# Changing a minibinder against a Hirschia glycosyltransferase

The target is a glycosyltransferase from Hirschia.

Target sequence: MQSTLLIFAKPPRMGLAKTRLATAIGPTHAQRINRYCHSQTMQAARSSRWKSYLCIAPDKDIHAPTGNLWPSNFVRQAQGKGDLGQRLSLAFRSAPKGPVIVIGTDAPDICKSDIHFAFNSLKKHDAVFGPADDGGFWLFGASTQLRRQALHFNPVRWSSQYALDDMRQTLPNGTQTKLLHSLIDIDDLDSLKKWSANSKQ

Starting binder: GPTEEEKAESRRKAQAIFNYYAPTATPEELSWFYVYYSDAKIAIFQAKSLQELDDAVAELRKLIENYIKAHQ

Co-folded model of the target and the binder:
Amino acid sequence: MQSTLLIFAKPPRMGLAKTRLATAIGPTHAQRINRYCHSQTMQAARSSRWKSYLCIAPDKDIHAPTGNLWPSNFVRQAQGKGDLGQRLSLAFRSAPKGPVIVIGTDAPDICKSDIHFAFNSLKKHDAVFGPADDGGFWLFGASTQLRRQALHFNPVRWSSQYALDDMRQTLPNGTQTKLLHSLIDIDDLDSLKKWSANSKQ
Amino acid sequence: GPTEEEKAESRRKAQAIFNYYAPTATPEELSWFYVYYSDAKIAIFQAKSLQELDDAVAELRKLIENYIKAHQ
Repeated sequence: MQSTLLIFAKPPRMGLAKTRLATAIGPTHAQRINRYCHSQTMQAARSSRWKSYLCIAPDKDIHAPTGNLWPSNFVRQAQGKGDLGQRLSLAFRSAPKGPVIVIGTDAPDICKSDIHFAFNSLKKHDAVFGPADDGGFWLFGASTQLRRQALHFNPVRWSSQYALDDMRQTLPNGTQTKLLHSLIDIDDLDSLKKWSANSKQ
Repeated sequence: GPTEEEKAESRRKAQAIFNYYAPTATPEELSWFYVYYSDAKIAIFQAKSLQELDDAVAELRKLIENYIKAHQ
């Protein structure tokens, strides 16, 4: 079966993302950081071991030019309407048969081996999470078996320190979950400072 | 392009620069030093030559020192 990676993204243009960071350090620095986060994510996502899709919000931006920041061979599709849980539910329901992993674009320390390990963990586990340092997650994945059940991802306190725990509670009883190592999502000045101070490699 | 060891050495140099200036920085200075340090980490990851690695480290020192001088 084909492994599918879904990348949930907004086009990397000034003013669309990282608005808290832009408020603190200005739009030019925030944009440089946002483009770096996208670049690292796309680099990690490129592999022959899985098929990568760009799931884009808002829907009107599905064709936005990115100056080659987004690989041209990643198929683009709209996230659709609703809150993030509704958009994730649609994505996991409509994805090709097989295991599916979703990632965002905010954790620039993500690497290809993290994604490979996550897909391998779905051979023995129903679900996998990459926990973000702020209580969210940088990765969620579901096995082929788990995907046979309706996944509604509701209720979840999105954009909060409870998002990972709430997301786990939406899964069916008895779901066997693997947790990966923590990464830092860069969303504001405090997380930027934490990321800057963190030595990786 | 640069090897991972060459990038690691440049990261160590950038960290040494940051660690030299950070302990005596005011809160405002420290906030901007973190921004400059993040820029250096990004430039090192993206470097396509040894010259770009050296430039990233030099730029970090220059930005920090210029900020301090401008706000004395």

Every structure here is a computed model of target and binder together, and every binding outcome is a prediction, not a measurement.

## Variant 1: I42L

Binder residue I42, in the second helix, rests against the target's I33 and Y36. Can its isomer leucine take its place?

Result: The variant comes out behind its parent, the starting binder, in the prediction. It has no reliable placement on the target. Leucine is similarly hydrophobic but branches farther from the backbone, so shape probably matters here.

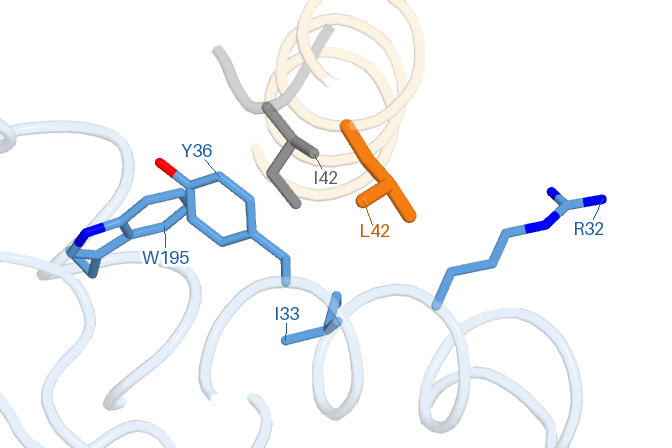
I42L beside target R32, I33, Y36 and W195, with the old side chain gray, the new one orange and target residues blue. The close-ups each come from a single predicted structure, whose polar contacts are dashed; some don't hold up in repeat predictions, and the text doesn't count them.

## Variant 2: Y37H

The binder's Y37 lies against target S196. What does a smaller, more polar ring do here?

Result: Predicted binding is about the same, and the parent stays. H37 forms a hydrogen bond with S196, while binder K41 loses its packing against that serine. The gain and loss may cancel.

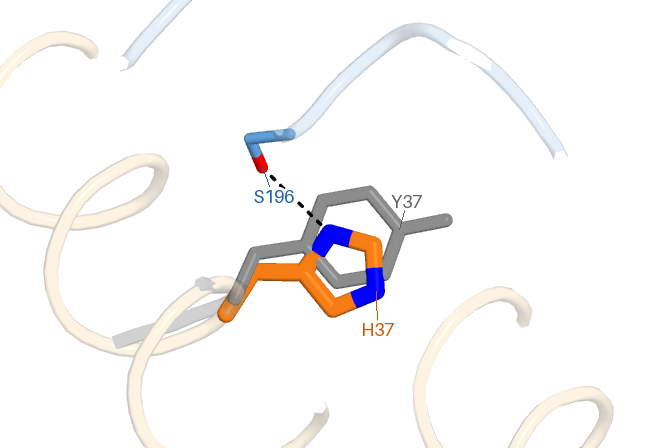
Y37H with target S196.

## Variant 3: S38D

Binder S38 sits against the target's L192 and W195. How does aspartate fare there?

Result: The change is predicted to impair binding, and the model cannot place the binder with confidence. A carboxylate between these hydrophobic residues would probably give up water without finding a compensating partner.

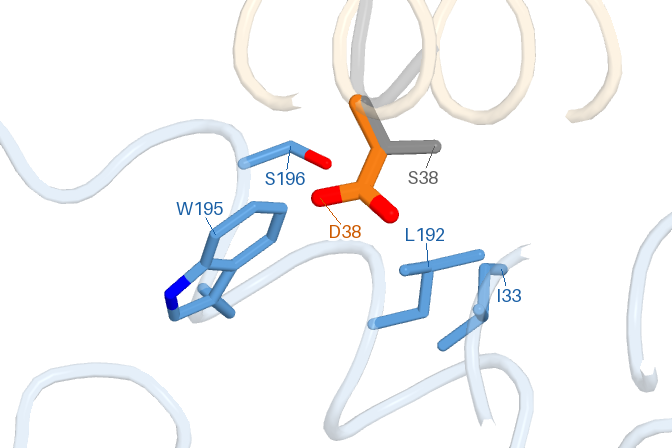
S38D, overlaid on the parent's pose, with target I33, L192, W195 and S196.

## Variant 4: Q46E

Binder Q46 only grazes target Y36. Does a negative charge here make a difference?

Result: The variant finishes level with the parent in the prediction and is not kept. E46 brushes Y36 just as lightly, which suggests that this position contributes little in the present pose.

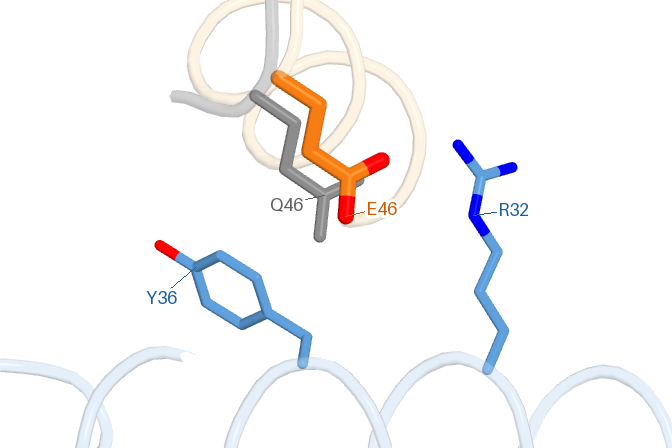
Q46E near target R32 and Y36.

## Variant 5: Y34S

Binder Y34 covers the target's K193, S196 and A197 and also has a backbone hydrogen bond with S196. What follows from shrinking it to serine?

Result: Y34S is expected to reduce affinity, and the pose becomes uncertain. Serine could still offer the same backbone, but its side chain is probably too short to cover this stretch of target helix.

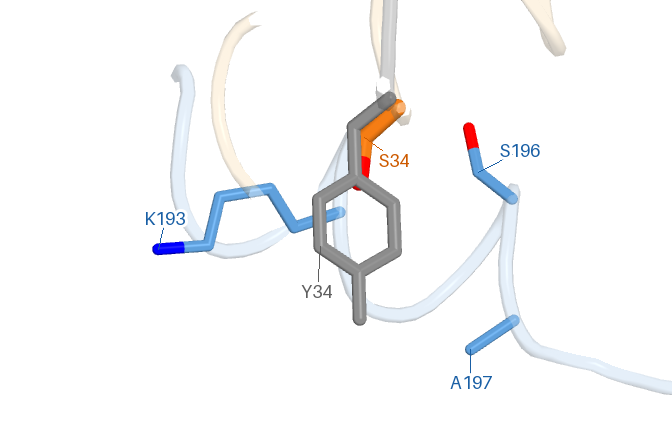
Y34S with target K193, S196 and A197.

## Variant 6: I42V

Valine branches like isoleucine but has one carbon fewer. How does it serve at binder position 42, where isoleucine meets target I33 and Y36?

Result: The change is predicted to destabilize the complex, and no dependable pose emerges. Taken with I42L, this suggests that the starting arrangement relies on isoleucine's particular fit, which hydrophobicity alone does not supply.

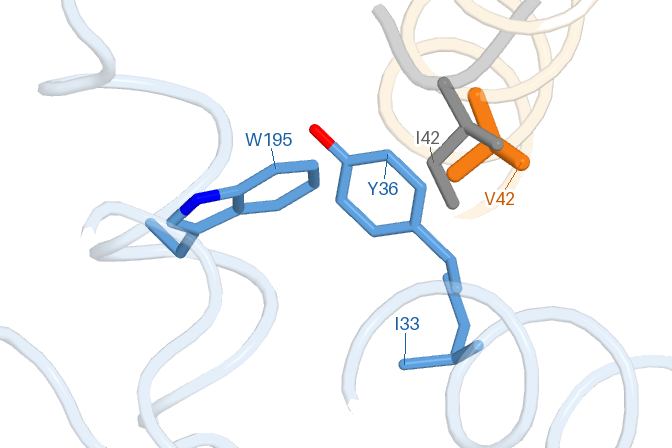
I42V with target I33, Y36 and W195.

## Variant 7: S31Q, W32K and I42D

In the parent, S31 hydrogen-bonds to target K193, W32 leans on target I25 and H29, and I42 meets target I33 and Y36. What happens when all three change?

Result: The variant falls behind in the prediction, with no trustworthy pose. Charged groups replace two hydrophobic side chains at the interface, a plausible cost, though the blame cannot be assigned to one change.

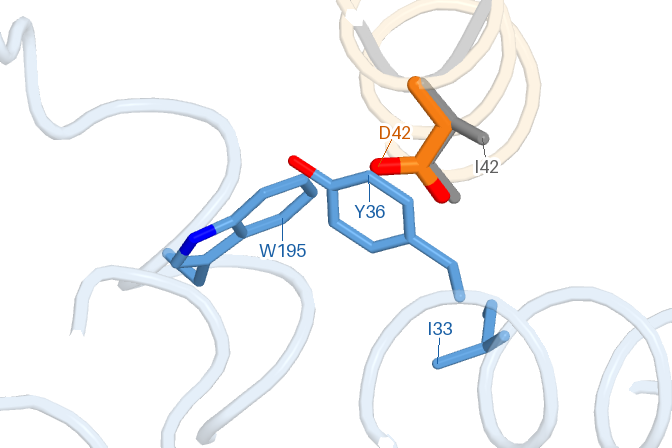
I42D, overlaid on the parent's pose, with target I33, Y36 and W195.

## Variant 8: N19D, Y37H and Q46E

N19, in the binder's first helix, has no lasting contact with the target. Y37 touches target S196, and Q46 skims target Y36. How do these changes fare together?

Result: The combination is predicted to improve binding and becomes the parent. H37 hydrogen-bonds to S196, while neither D19 nor E46 holds a contact with the target. Y37H and Q46E were each neutral alone, and N19D is untested alone, so the gain could come from N19D or from the combination. The contacts do not settle it.

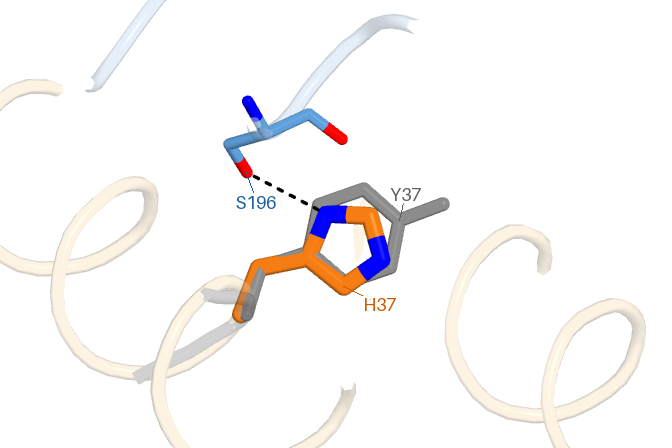
Y37H with target S196.

## Variant 9: I42L

In the new parent, I42 still rests against target I33 and Y36. How does leucine do in this background?

Result: It comes out far behind in the prediction, again without a reliable pose. The three inherited changes do not seem to have relaxed the shape requirement at position 42.

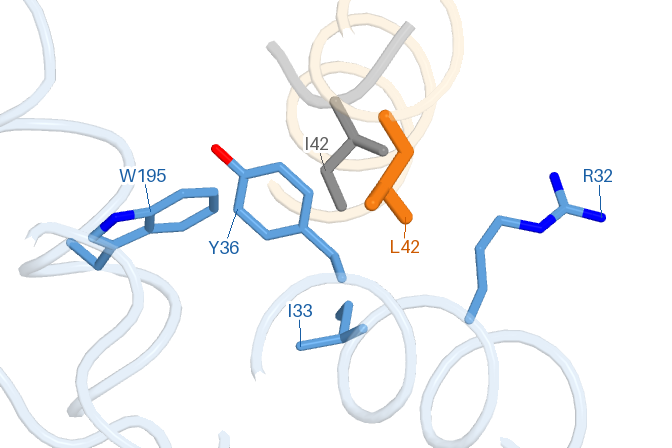
I42L with target R32, I33, Y36 and W195.

## Variant 10: H37Y, S38Y and I42F

Binder H37 hydrogen-bonds to target S196, S38 adjoins target L192 and W195, and I42 touches target I33 and Y36. What do these three ring substitutions bring?

Result: They are predicted to destabilize the complex severely, and the binder's position is unresolved. Tyrosine at 37 was tolerated in the starting binder, so crowding by the new rings at 38 and 42 is the likelier cause, although neither is tested alone.

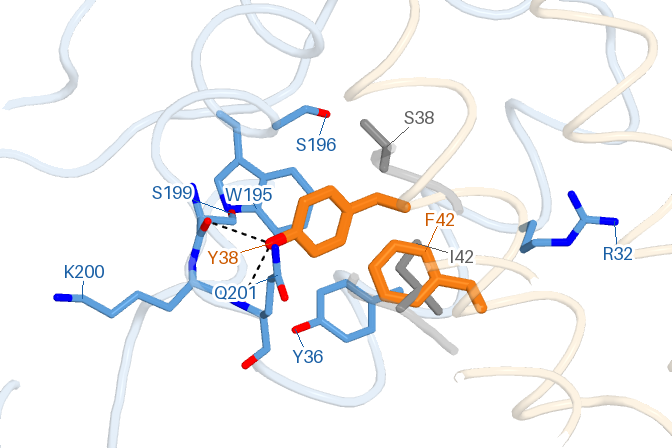
S38Y and I42F among target R32, Y36, W195, S196, S199, K200 and Q201.

## Variant 11: V35E

Binder V35 nestles against the target's I25 and H29. How does glutamate compare?

Result: V35E is expected to reduce affinity sharply, and the model finds no convincing pose. A compact nonpolar group becomes a longer, charged one, which is probably costly to bury beside I25.

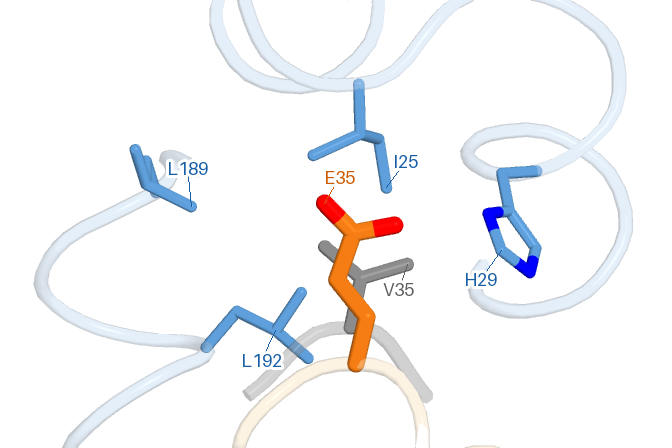
V35E with target I25, H29, L189 and L192.

## Variant 12: D39L

Binder D39 forms a hydrogen bond with target H29. What is the effect of leucine, whose side chain cannot make that bond?

Result: The variant comes out far ahead in the prediction and becomes the parent. L39 presses against target H29 and I33, and the binder shifts. Its E28 gains a salt bridge with target K193, S31 now lies against K193, and W32 reaches target L189. Meanwhile Y34 leaves K193, and V35 moves from target I25 and H29 to L192 and K193.

Leucine resembles aspartate in shape but carries no charge. Covering nonpolar surface here is probably worth more than the hydrogen bond, and the new seating may add to the gain.

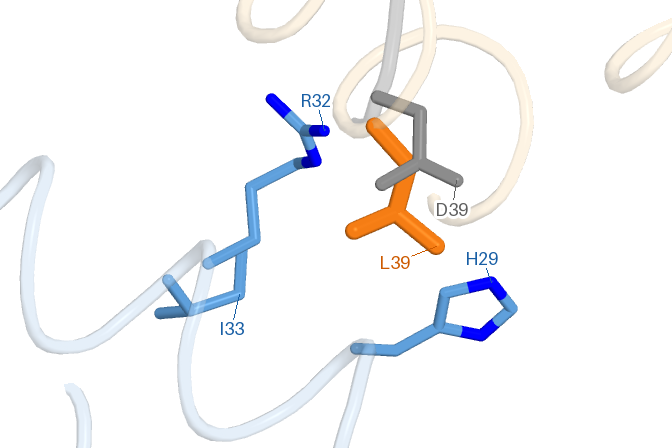
D39L with target H29, R32 and I33.

## Variant 13: Y34R, F45T and L50P

Binder Y34 now touches target S196 and A197, and F45 lies against target Y36. L50, in the third helix, makes no steady contact. What is their combined effect?

Result: Predicted affinity is essentially unchanged, so the parent stays. R34 keeps the contacts with S196 and A197, probably through its long aliphatic stem. T45 loses hold of Y36, and P50 does not engage the target. The lost ring contact is either dispensable here or offset by another change.

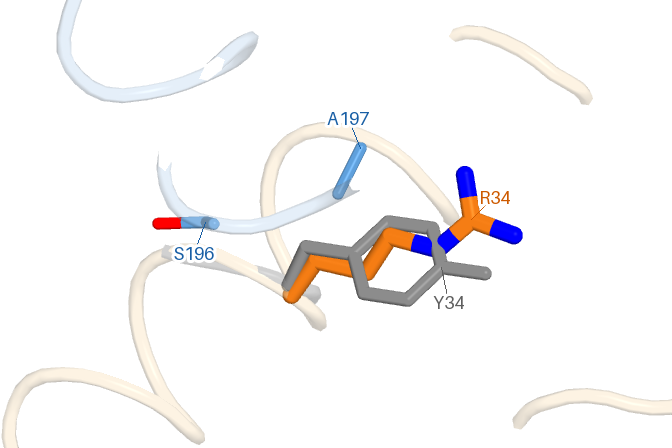
Y34R with target S196 and A197.

## Variant 14: P27E

P27, near the start of the binder's second helix, has no persistent target contact. Does glutamate alter anything?

Result: The prediction shows no appreciable difference, and the change is not kept. E27 also stays clear of the target, which probably explains the tolerance.

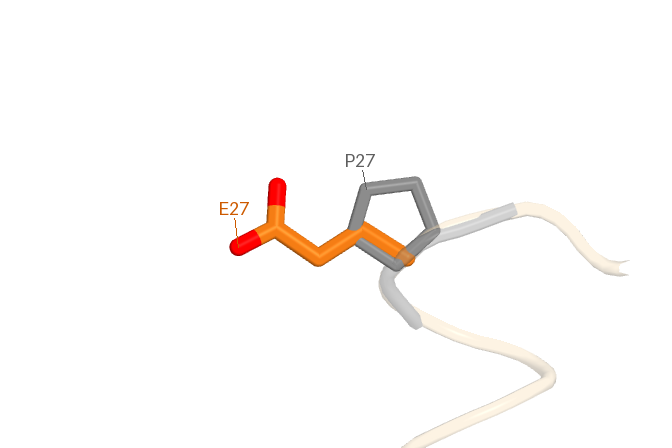
P27E, with no target residue close enough to be drawn.

## Variant 15: F45L

The ring of binder F45 rests on target Y36. What happens with leucine in its place?

Result: F45L is predicted to impair binding greatly. L45 still touches Y36, but the pose moves. The binder loses the E28 salt bridge and the S31 contact with target K193, along with the W32 contact with target L189. Older contacts return: binder Y34 with target K193, V35 with I25, and S38 with L192.

Leucine may favor a seating like the one before D39L. Loss of the ring is an incomplete explanation, since the variant containing F45T held level.

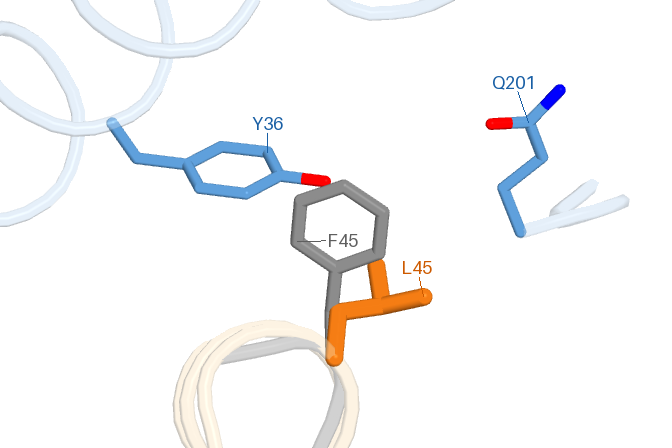
F45L with target Y36 and Q201, the old binder overlaid on the new pose.

## Variant 16: Y34I, V35D and E46M

In the parent, Y34 contacts target S196 and A197, V35 sits against target L192 and K193, and E46 forms a salt bridge with target R32. How does this set fare?

Result: It lands far behind in the prediction, with no credible pose. V35D is a reasonable suspect, because an acid at 35 was also costly in V35E. The lost salt bridge and the shorter side chain at 34 could contribute too.

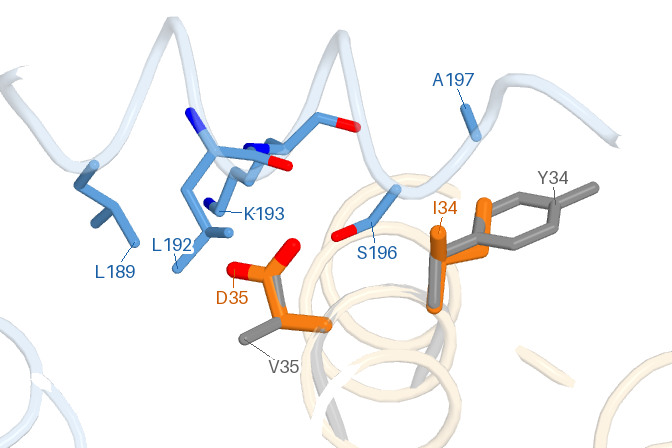
V35D and Y34I, overlaid on the parent's pose, with target L189, L192, K193, S196 and A197.

## Variant 17: Y34Q, I42S and N66D

Binder Y34 meets target S196 and A197, and I42 now touches target R32, Y36 and W195. N66, in the third helix, has no stable contact. What do these changes do together?

Result: They are expected to enhance affinity, and all three are kept. Q34 preserves the contacts with S196 and A197. S42 lets go of W195, stays against R32 and Y36, and hydrogen-bonds to target Q201. D66 does not engage the target.

Elsewhere, binder S38 now bonds to Q201 through backbone instead of side chain, L39 gains a backbone hydrogen bond with R32, and F45 reaches target S39. The salt bridge between E46 and R32 is lost. A small hydroxyl side chain at 42 may suit the shifted pose, but no single change can be credited.

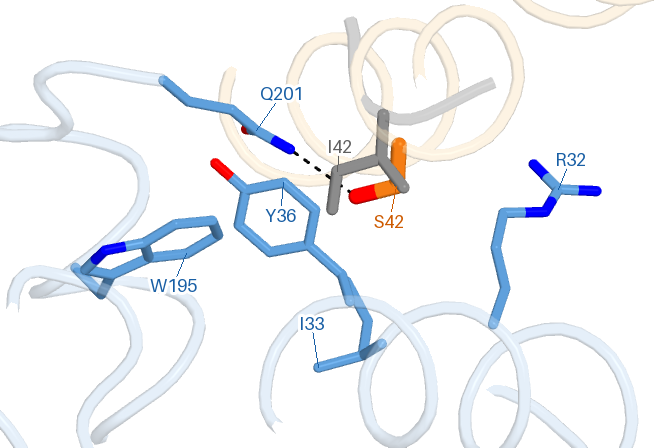
I42S with target R32, I33, Y36, W195 and Q201.

## The final design

Variant 17 is the best design overall. It carries N19D, Y34Q, Y37H, D39L, I42S, Q46E and N66D, has a confidently modeled interface, and comes out far ahead of the starting binder in the prediction.

Final binder: GPTEEEKAESRRKAQAIFDYYAPTATPEELSWFQVYHSLAKSAIFEAKSLQELDDAVAELRKLIEDYIKAHQ

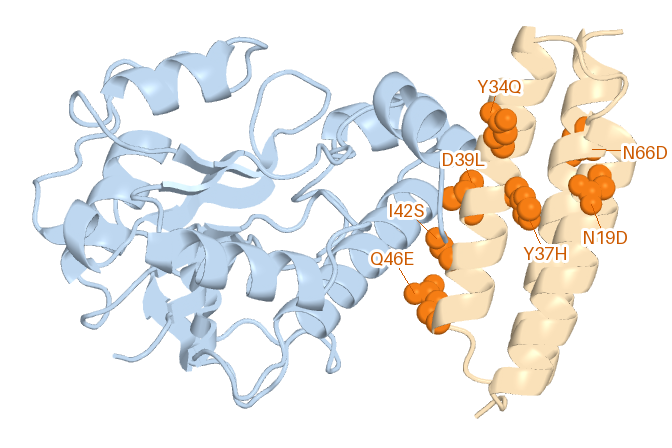
The final complex, with the target pale blue, the binder pale orange and side chains that differ from the start as orange spheres.

## What this target wants from a binder

The predictions favor a binder whose second helix bridges two helical regions of the target, I25 to S39 and L189 to A197. The clearest preference is for leucine over aspartate at binder position 39, against target H29 and I33. Hydrophobic W32 and V35 also remain, together covering target I25, L189, L192 and K193.

Binder position 34 appears to need reach toward target S196 and A197, with tyrosine, arginine and glutamine all making that contact. Position 38 is best left small and uncharged. Position 42 seems to depend on context: isoleucine beats leucine and valine in the original pose, while serine, bonded to target Q201, belongs to the best combination after the shift. Phenylalanine is the safest choice at 45, against target Y36.

Acidic binder residues fit where they can pair with the target's arginines, as E46 does with R35 and E59 with R32 in the final model. The predictions argue against acids at 35 and 38, serine at 34, leucine at 42 or 45, and large rings at 38 and 42 together.